Client: A phenylalanine on one of the target's helices sits amid the site, with several binder side chains gathered around it. The target is a winged helix-turn-helix transcriptional regulator from an Acidimicrobiia bacterium, and the binder is a 90-residue minibinder.

Target: MDLVAVFPPHARPGVTDALLESGFRPVPVTSAEDVVDSQPGEGWALLLLDLMDDAPKALEIGDEVARLTGIPVLAICQDSQMDAIVEADFLTDFLIDDGPNRELEVRLHRIAGSDDGAPGVEIISHKDLVLNLGTYQGAIGGVPVDLTFMEYELLRFFVTNPGRVWSREQILSKVWGYDYYGGSRTVDVHVRRLRVKLGEERASWISTVRSVGYRFS

Starting binder: SNIKKLKKLFKKLLKAAEDMKNKKSVEKLMKDFKKLLFSSEDDDDEEIDEMMEPFDKALNYLLQMMNVKDSERKKLLKKIEKLADKALNQ

The predicted pose of the binder on its target:
């Protein structure tokens, strides 16, 4: 896993080169949503923040990404910014860029590893909903949603199968893993619970199609 | 009964959370829970639903524990212990 999200997207000269020389592929991002939406199939190795330009915004994005996804976050900063670093509990690590050195390469490999099989963070999303497939966590608009195991499984199913109408029996088979005909109370109960947890503005993402089942959009 | 089976699963879940080295038991818990949900599908019984929700939540916390740092693990274990205490000591 060798893809590194980089903020700001127009990183200073040399940051991109240092990543490439260390065996990583930089991908510019502009927001926490962009990290989610641009996720490669293999997942992100880490998020790299260059604090030289707009440190408050960079730290805000880093905090949001760490909370939403659990992706490791590495900051490049100056010595004058250490007070901000002390308060940034979400950071996995940081380094001071005082000139040419190999510290960035060392820290990149300690966090990500080029070939050690470190778990990638796979995420999926729908609008402002983010699901972390590695941690079974979800967040809406950056705010964690306390999902049960089956609520998470059902929501993941809907997010990965948008637009189609699924019968209660199909949902039961795909999500609960058994074929049963008759009352599908479990599916209806969990759809109701999800709608409550999504909130009034987002409950309509799960539409009831009368006499047929449910659709996600 | 399904309530008795659920209490046995809760004991296994709590042990798996405390042990943290028993990844196969987590996979078995997921499978056994889905099987119990299947055997309860025809029950129109709010008591069973109310008993299953704490387990369902605790199972999600257990899955989170497998992939987070020690400080988060301790918080999640405390949540699981609280759910288990209510379910087993009523």
């Amino acid at each position: 896993m060798d893809l590194v999200a980089v903020f700001p997207p127009h990183a200073r000269p040399g940051v991109t080169d240092a990543l490439l020389e260390s065996g990583f592929r930089p991908v510019p991002v502009t927001s926490a949503e962009d990290v989610v939406d641009s996720q490669p199939g293999e997942g992100w190795a880490l998020l790299l923040l260059d604090l030289m330009d707009d440190a408050p915004k960079a730290l805000e994005i880093g905090d949001e990404v760490a909370r939403l996804t659990g992706i490791p976050v590495l900051a490049i900063c100056q010595d004058s910014q250490m007070d901000a670093i002390v308060e940034a509990d979400f950071l996995t690590d940081f380094l001071i860029d005082d000139g040419p050195n190999r510290e960035l390469e060392v820290r990149l490999h300690r966090i990500a590893g080029s070939d050690d099989g470190a778990p990638g963070v796979e995420i999926i999303s729908h609008k402002d909903l983010v699901l972390n497939l590695g941690t079974y966590q979800g967040a809406i608009g950056g705010v964690p949603v306390d999902l049960t195991f089956m609520e998470y499984e059902l929501l993941r199913f809907f997010v990965t199968n948008p637009g189609r109408v699924w019968s209660r029996e199909q949902i039961l088979s795909k999500v609960w893993g058994y074929d049963y005909y008759g009352g599908s109370r479990t599916v209806d109960v969990h759809v109701r619970r999800l709608r409550v947890k999504l909130g009034e503005e987002r409950a309509s993402w799960i539409s009831t199609v009368r006499s047929v089942g449910y659709r996600f959009s | 009964s399904n309530i008795k089976k659920l209490k046995k699963l809760f004991k296994k879940l709590l042990k798996a959370a405390e042990d943290m080295k028993n990844k196969k038991s987590v996979e078995k818990l997921m499978k056994d829970f889905k099987k119990l949900l299947f055997s309860s599908e025809d029950d129109d019984d709010e008591e069973i639903d109310e008993m299953m929700e704490p387990f369902d939540k605790a199972l999600n916390y257990l899955l989170q524990m497998m992939n987070v740092k020690d400080s988060e693990r301790k918080k999640l274990l405390k949540k699981i212990e609280k759910l288990a205490d209510k379910a087993l000591n009523q």

Consultant: That is the target's Phe149, met by binder helices 2 and 3. Every structure and binding change here is computed by a model that evaluates predicted interfaces, so none is measured. Substitutions are always in the binder, and residues numbered above 90 are always the target's.

Client: What does Glu53Lys + Asp56Thr + Leu63Ile do?

Consultant: It is strongly disfavored by the calculation, with no reliable pose. Originally, Asp56 hydrogen-bonds to Thr148 and the backbone of Phe149 and Met150, Leu63 rests on Tyr136 and Phe149, and Glu53 grazes Arg193. Aspartate suits backbone amides at a helix start, so its loss may matter, but the effects cannot be separated.

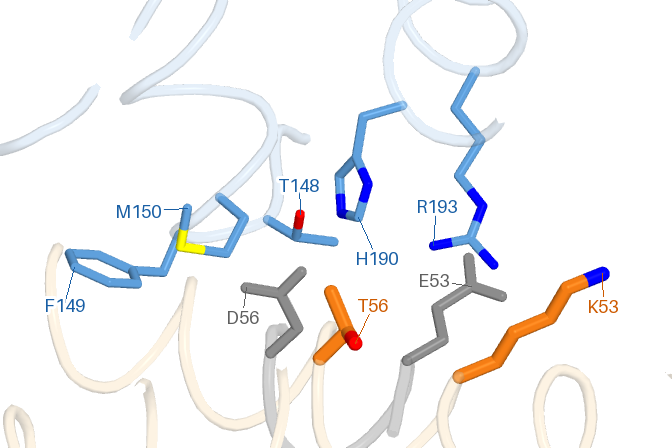
Asp56Thr and Glu53Lys laid onto the earlier pose, with old side chains gray, new ones orange, and target residues including Thr148, Phe149 and Arg193 blue. Here and below, any dashes link polar atoms that lie close in one sampled model; a bond that most other predictions lack is treated as absent in the text.

Client: And Phe38Ile + Asp70Lys?

Consultant: This mutant is superior by the score and becomes the best design so far. Loop residue 38 trades Tyr178 for Asp179 and keeps Tyr180, while residue 70 makes no lasting contact in either form. The binder shifts: Glu41 gains a hydrogen bond to Trp176, and Met30 and Phe33 leave Phe149. Neither substitution can be credited alone.

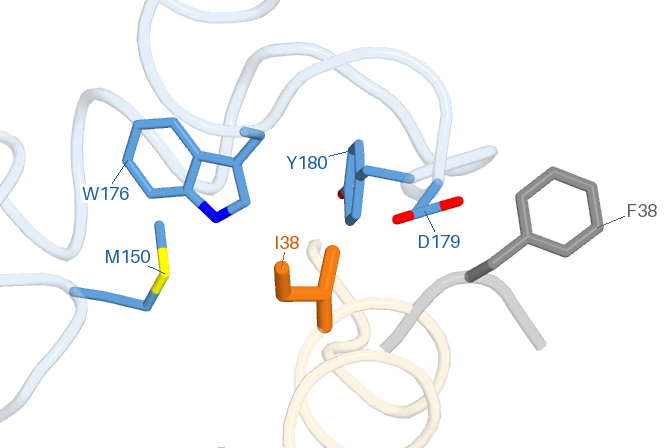
Phe38Ile near target Trp176, Asp179 and Tyr180, with the old binder laid onto the new pose.

Client: What about Lys75Phe?

Consultant: It is expected to hurt. Neither side chain steadily touches the target, yet the pose moves, and Lys35 and Ile38 lose Asp179. The contacts leave the cause unclear.

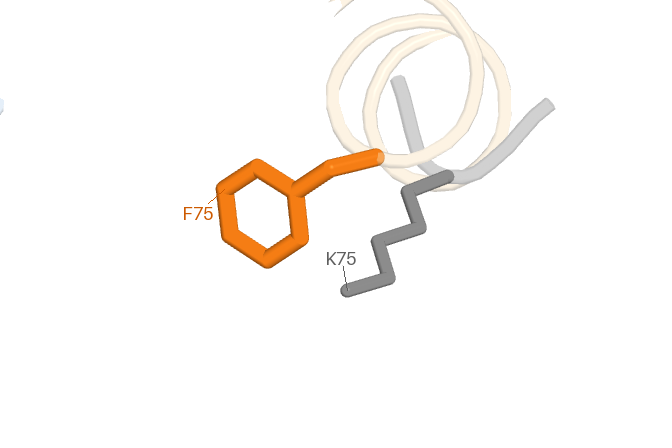
Lys75Phe, with no target residue close enough to draw.

Client: How does Asp43Glu + Tyr61Met + Lys69Glu fare?

Consultant: The calculation disfavors it heavily and finds no dependable pose. Asp43 hydrogen-bonds to the Gly183 backbone, and Tyr61 to Asp146; Lys69 has no steady partner. Glutamate may be too long for the first bond, and methionine lacks the hydroxyl for the second.

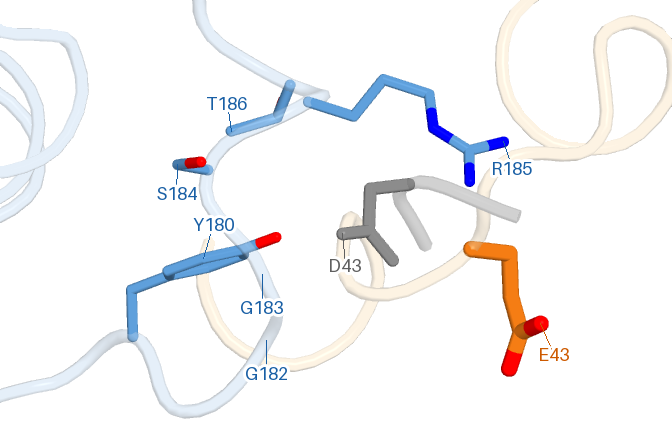
Asp43Glu laid onto the earlier pose near target Gly183, Arg185 and Thr186.

Client: What if the substitution is Glu46Asp?

Consultant: The score is essentially unchanged, so Glu46 stays. The charge is preserved, and neither acid holds a target contact in this pose.

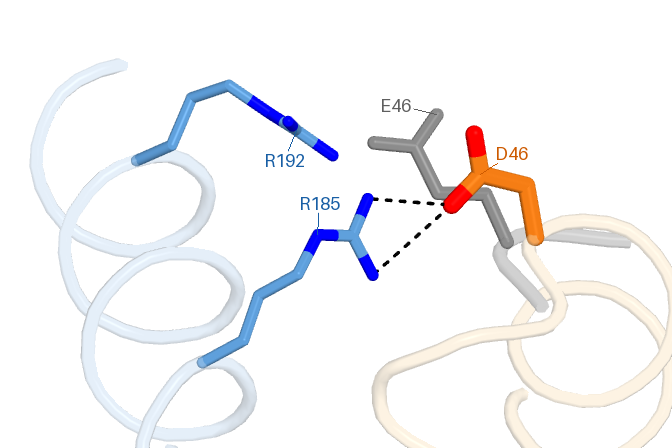
Glu46Asp near target Arg185 and Arg192.

Client: And Asp44Tyr?

Consultant: It is predicted to destabilize the complex. Asp44 forms a salt bridge with Arg185, which neutral tyrosine only brushes, and Ile38 loses Asp179 and Tyr180. The charge pair probably helps position this binder loop.

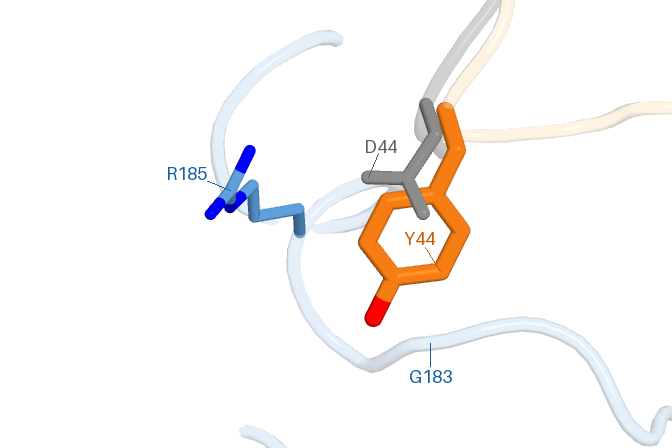
Asp44Tyr beside target Gly183 and Arg185.

Client: What happens with Ile38Val + Glu41Ala + Glu53Asp?

Consultant: It is far inferior by the score. Residue 38 moves from Asp179 and Tyr180 to Trp176, and alanine cannot keep Glu41's hydrogen bonds to Trp176 and Thr186. Residue 53, previously near the like-charged Glu151, gains a salt bridge with Arg193, apparently too little to compensate.

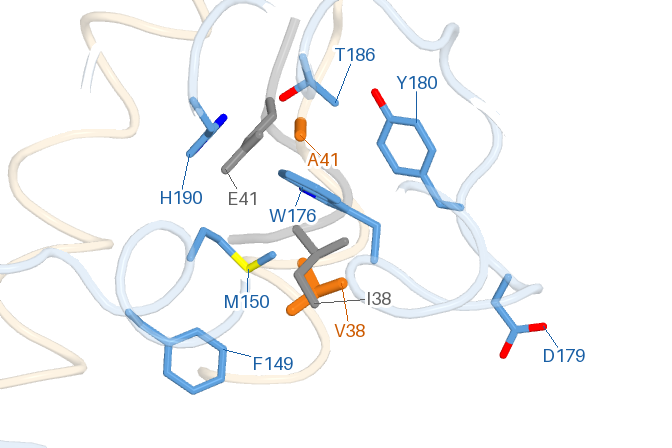
Ile38Val and Glu41Ala near target Trp176, Tyr180 and Thr186.

Client: How about Ile38Phe + Asn60Ser + Lys69Met?

Consultant: The calculation disfavors it. Phe38 returns to Tyr178, and Met30 and Phe33 regain Phe149, while residue 69 remains unengaged. Asn60 bridges the backbones of Tyr136 and Leu147, but the shorter serine reaches only Leu147, which may contribute to the decline.

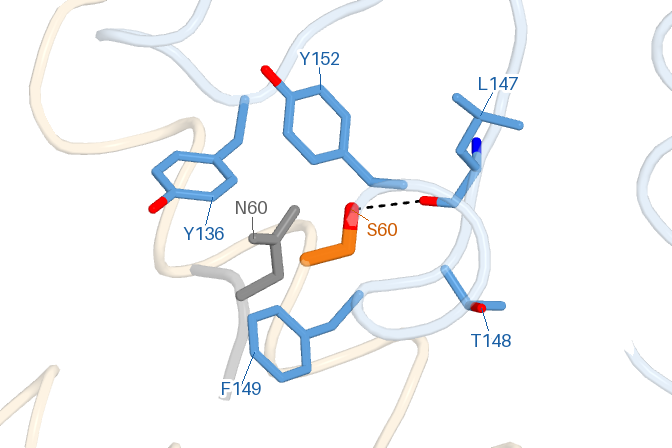
Asn60Ser among target Tyr136, Leu147, Thr148 and Phe149.

Client: What does Ser39Pro do?

Consultant: It is predicted to stabilize the complex, giving a new best design so far. Ser39 skims Asp179, and proline has no steady partner. The binder resettles, however, giving up Glu41's bond to Trp176 while Met30 and Phe33 return to Phe149 and Phe33 also reaches Met150. Proline restricts the backbone, so it may shape the loop to seat helix 2 on that hydrophobic patch.

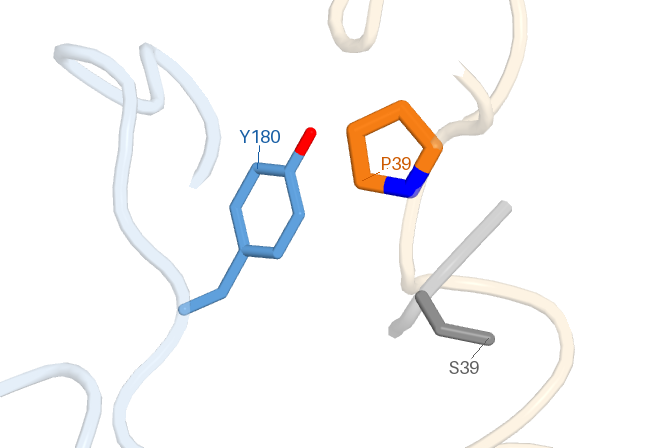
Ser39Pro near target Tyr180, with the old binder laid onto the new pose.

Client: And Met30His + Phe33Leu?

Consultant: Together they are expected to hurt badly. Histidine still meets Phe149, though it is more polar than methionine. Leucine loses Phe33's hold on Phe149 and Met150, suggesting that the ring's reach matters.

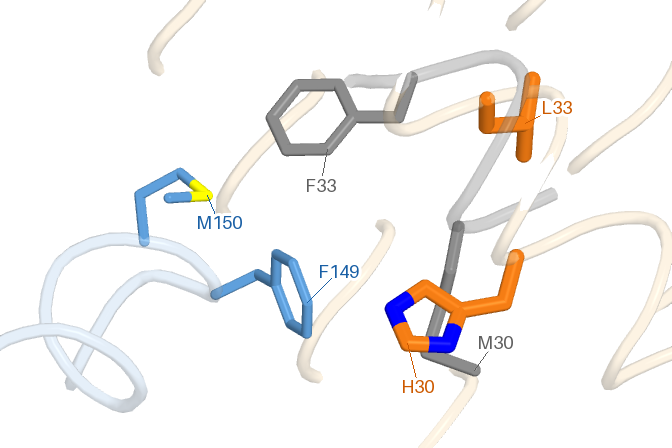
Met30His and Phe33Leu beside target Phe149 and Met150.

Client: What about Leu37Ala + Asp45Ser?

Consultant: That pair is inferior by the score. Alanine gives up Leu37's packing against Met150. Asp45 hydrogen-bonds to Ser184 and the backbone of Arg185 and Thr186, whereas serine bonds only to Arg185. Either loss could outweigh Lys34's new salt bridge with Glu153.

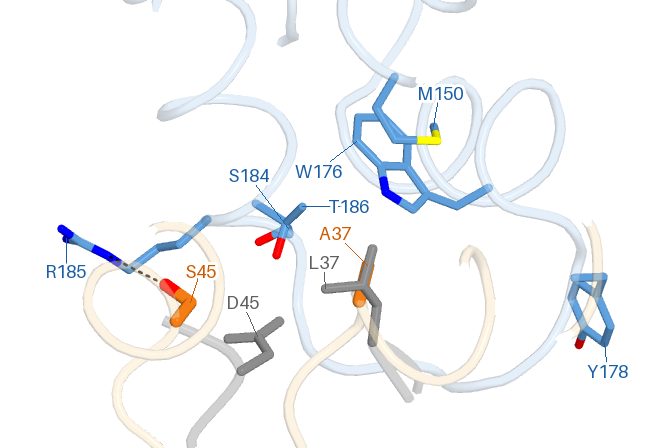
Asp45Ser and Leu37Ala near target Met150, Ser184, Arg185 and Thr186.

Client: How does Glu53Asp + Val68Tyr come out?

Consultant: It is predicted to destabilize the complex severely, leaving no trustworthy pose. Glu53 lies against Arg193, and Val68 against Thr135. Tyrosine might crowd that target loop, but Glu53Asp has also appeared in another poorly rated mutant, so the cause is unresolved.

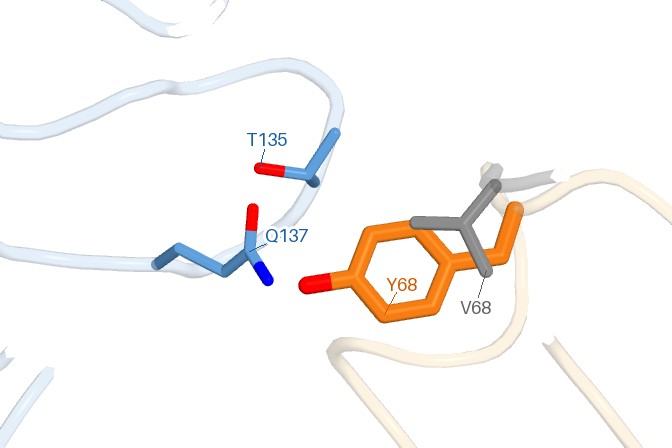
Val68Tyr laid onto the earlier pose near target Thr135 and Gln137.

Client: And Met30Gln + Leu37His + Leu59Ile?

Consultant: The score marks it as much inferior. Residues 30 and 59 still touch Phe149, but residue 37 leaves Met150 to hydrogen-bond with Tyr180 as the binder shifts. Polar side chains probably cover the hydrophobic patch less well.

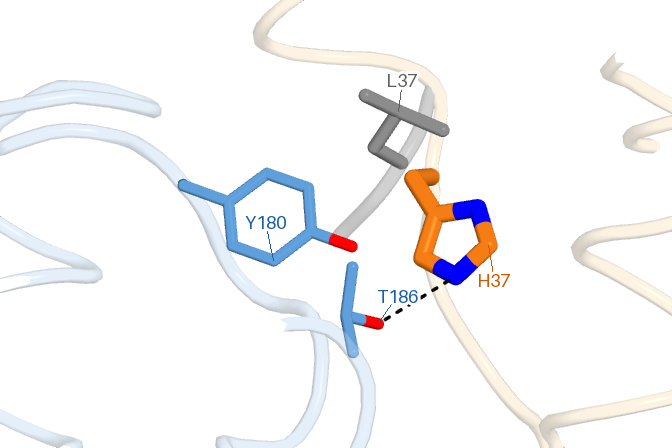
Leu37His near target Tyr180 and Thr186, with the old binder laid onto the new pose.

Client: What of Glu46Pro + Glu50Arg + Asp56Glu?

Consultant: It is sharply disfavored by the calculation, and no convincing pose emerges. By now Glu46 has a salt bridge with Arg185, which proline cannot form. Arginine at 50 brings positive charge near Arg193, and glutamate may overshoot Asp56's backbone partners. Any of these could be responsible.

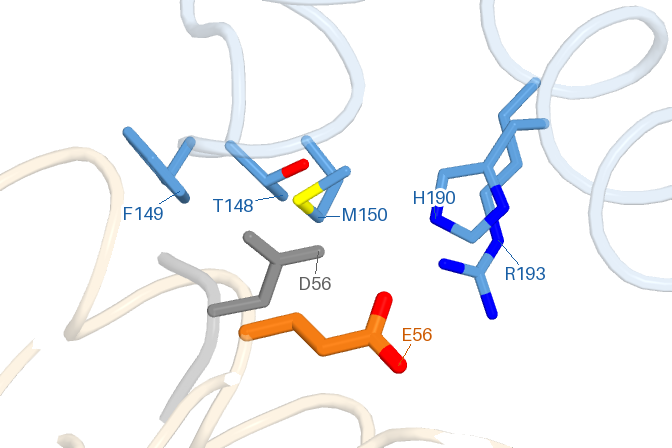
Asp56Glu laid onto the earlier pose near target Thr148, Phe149 and Met150.

Client: What is the result for Met30Phe + Leu59Phe?

Consultant: It is expected to hurt. Both rings meet Phe149, as the old side chains do, and Phe30 adds Met150. But Phe33 and Lys34 lose Phe149, so the extra bulk seems to displace its neighbors.

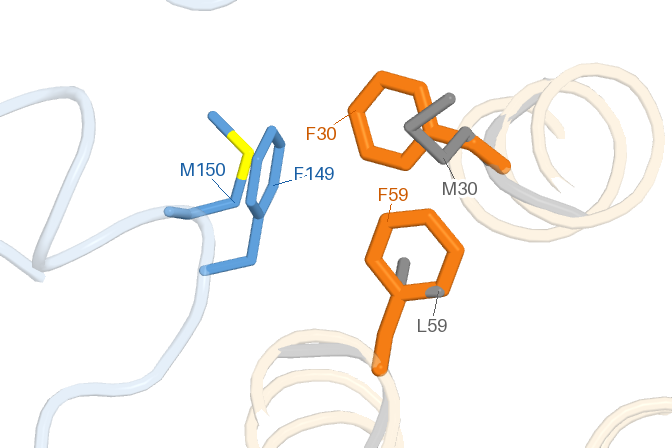
Met30Phe and Leu59Phe around target Phe149 and Met150, with the old binder laid onto the new pose.

Client: And Lys57Gln + Val68Gly + Lys75Phe?

Consultant: The calculation favors it, making it the best design so far. Lys57 merely rests on Thr148; glutamine keeps that contact and hydrogen-bonds to Asp146 and the Leu147 backbone. Gly68 hardly touches Val68's partner Thr135, Asn67 loses that loop, and Glu72 gains a bond to Gln137. Phe75 has no steady contact and was disfavored alone. Glutamine's amide is a plausible source of the gain, though it is never isolated.

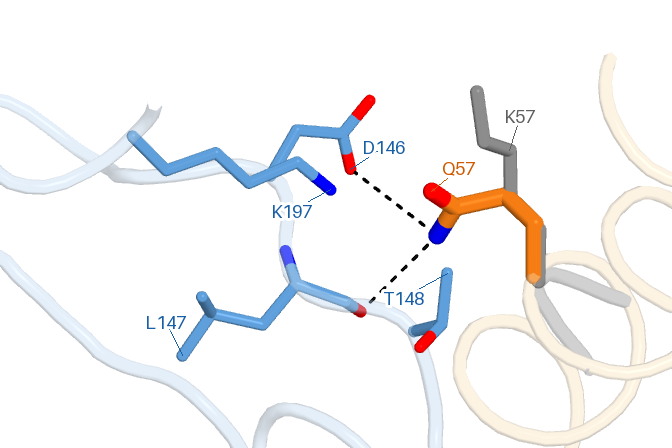
Lys57Gln beside target Asp146, Leu147, Thr148 and Lys197.

Client: How about Leu9Ser + Leu76Phe?

Consultant: A large destabilization of the complex is predicted. Neither leucine has a steady target contact, and Phe76 only grazes Gln137, yet the pose shifts and Met30 and Phe33 lose Phe149. The substitutions may disturb packing between the binder's own helices.

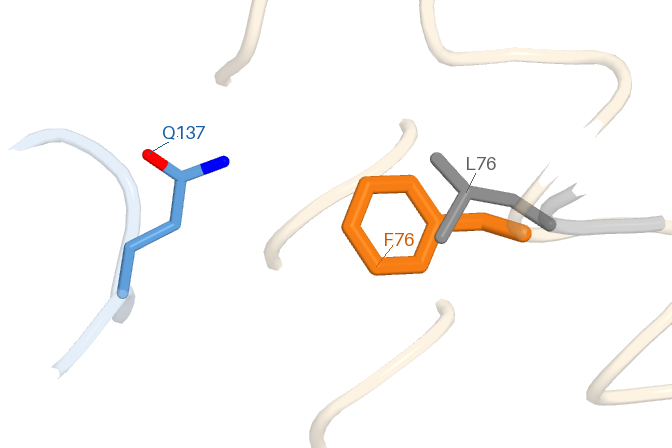
Leu76Phe near target Gln137, with the old binder laid onto the new pose.

Client: And Ile48Leu + Lys74Arg?

Consultant: The calculation is indifferent, and neither is carried forward. Both are conservative, and neither position engages the target before or after.

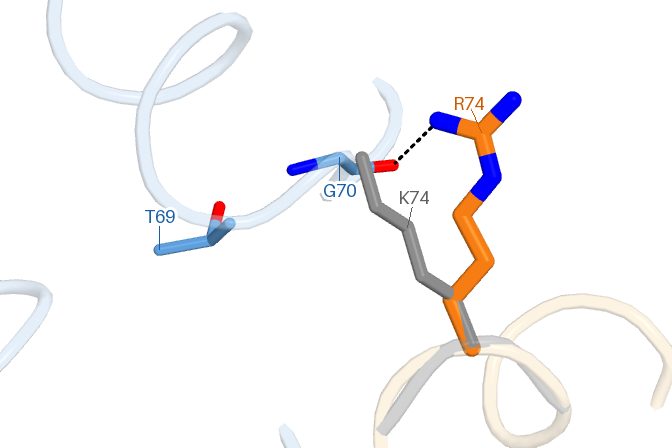
Lys74Arg near target Thr69 and Gly70, with the old binder laid onto the new pose.

Client: Which design is best overall?

Consultant: The one carrying Phe38Ile + Ser39Pro + Lys57Gln + Val68Gly + Asp70Lys + Lys75Phe. It is far superior to the start by the score, with a confidently predicted interface.

Final binder: SNIKKLKKLFKKLLKAAEDMKNKKSVEKLMKDFKKLLIPSEDDDDEEIDEMMEPFDQALNYLLQMMNGKKSERKFLLKKIEKLADKALNQ

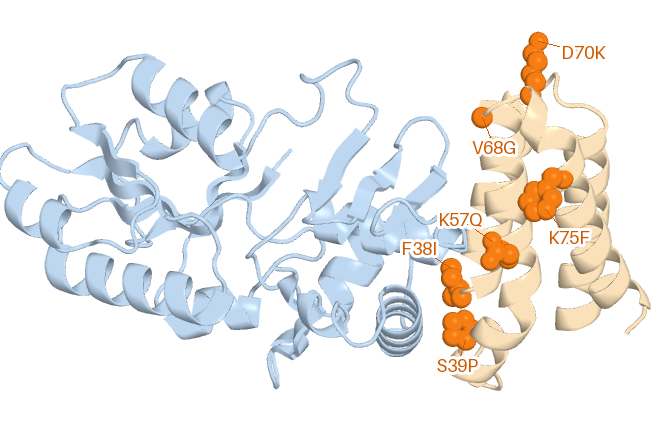
The final complex, with the target pale blue, the binder pale orange, and side chains that differ from the start as orange spheres.

Client: What does this target want from a binder?

Consultant: The predictions favor a fitted hydrophobic cover over the target's Phe149 and Met150, supplied by the binder's Met30, Phe33, Leu37, Leu59 and Leu63. Beside it, they favor polar groups of the right length: Asp56 for Thr148 and the adjoining backbone, Asn60 for the backbone of Tyr136 and Leu147, and Gln57 and Tyr61 for Asp146. Acidic binder residues such as Glu46 and Glu53 complement the target's Arg185, Arg192 and Arg193, and proline at binder position 39 appears to help indirectly.

The predictions argue against shrinking, crowding or adding polarity to the hydrophobic cover, replacing Asp56, removing acids near the arginines, or disturbing the binder's own likely core leucines. Most of these lessons come from combined substitutions, so they are firmer for regions than for individual residues.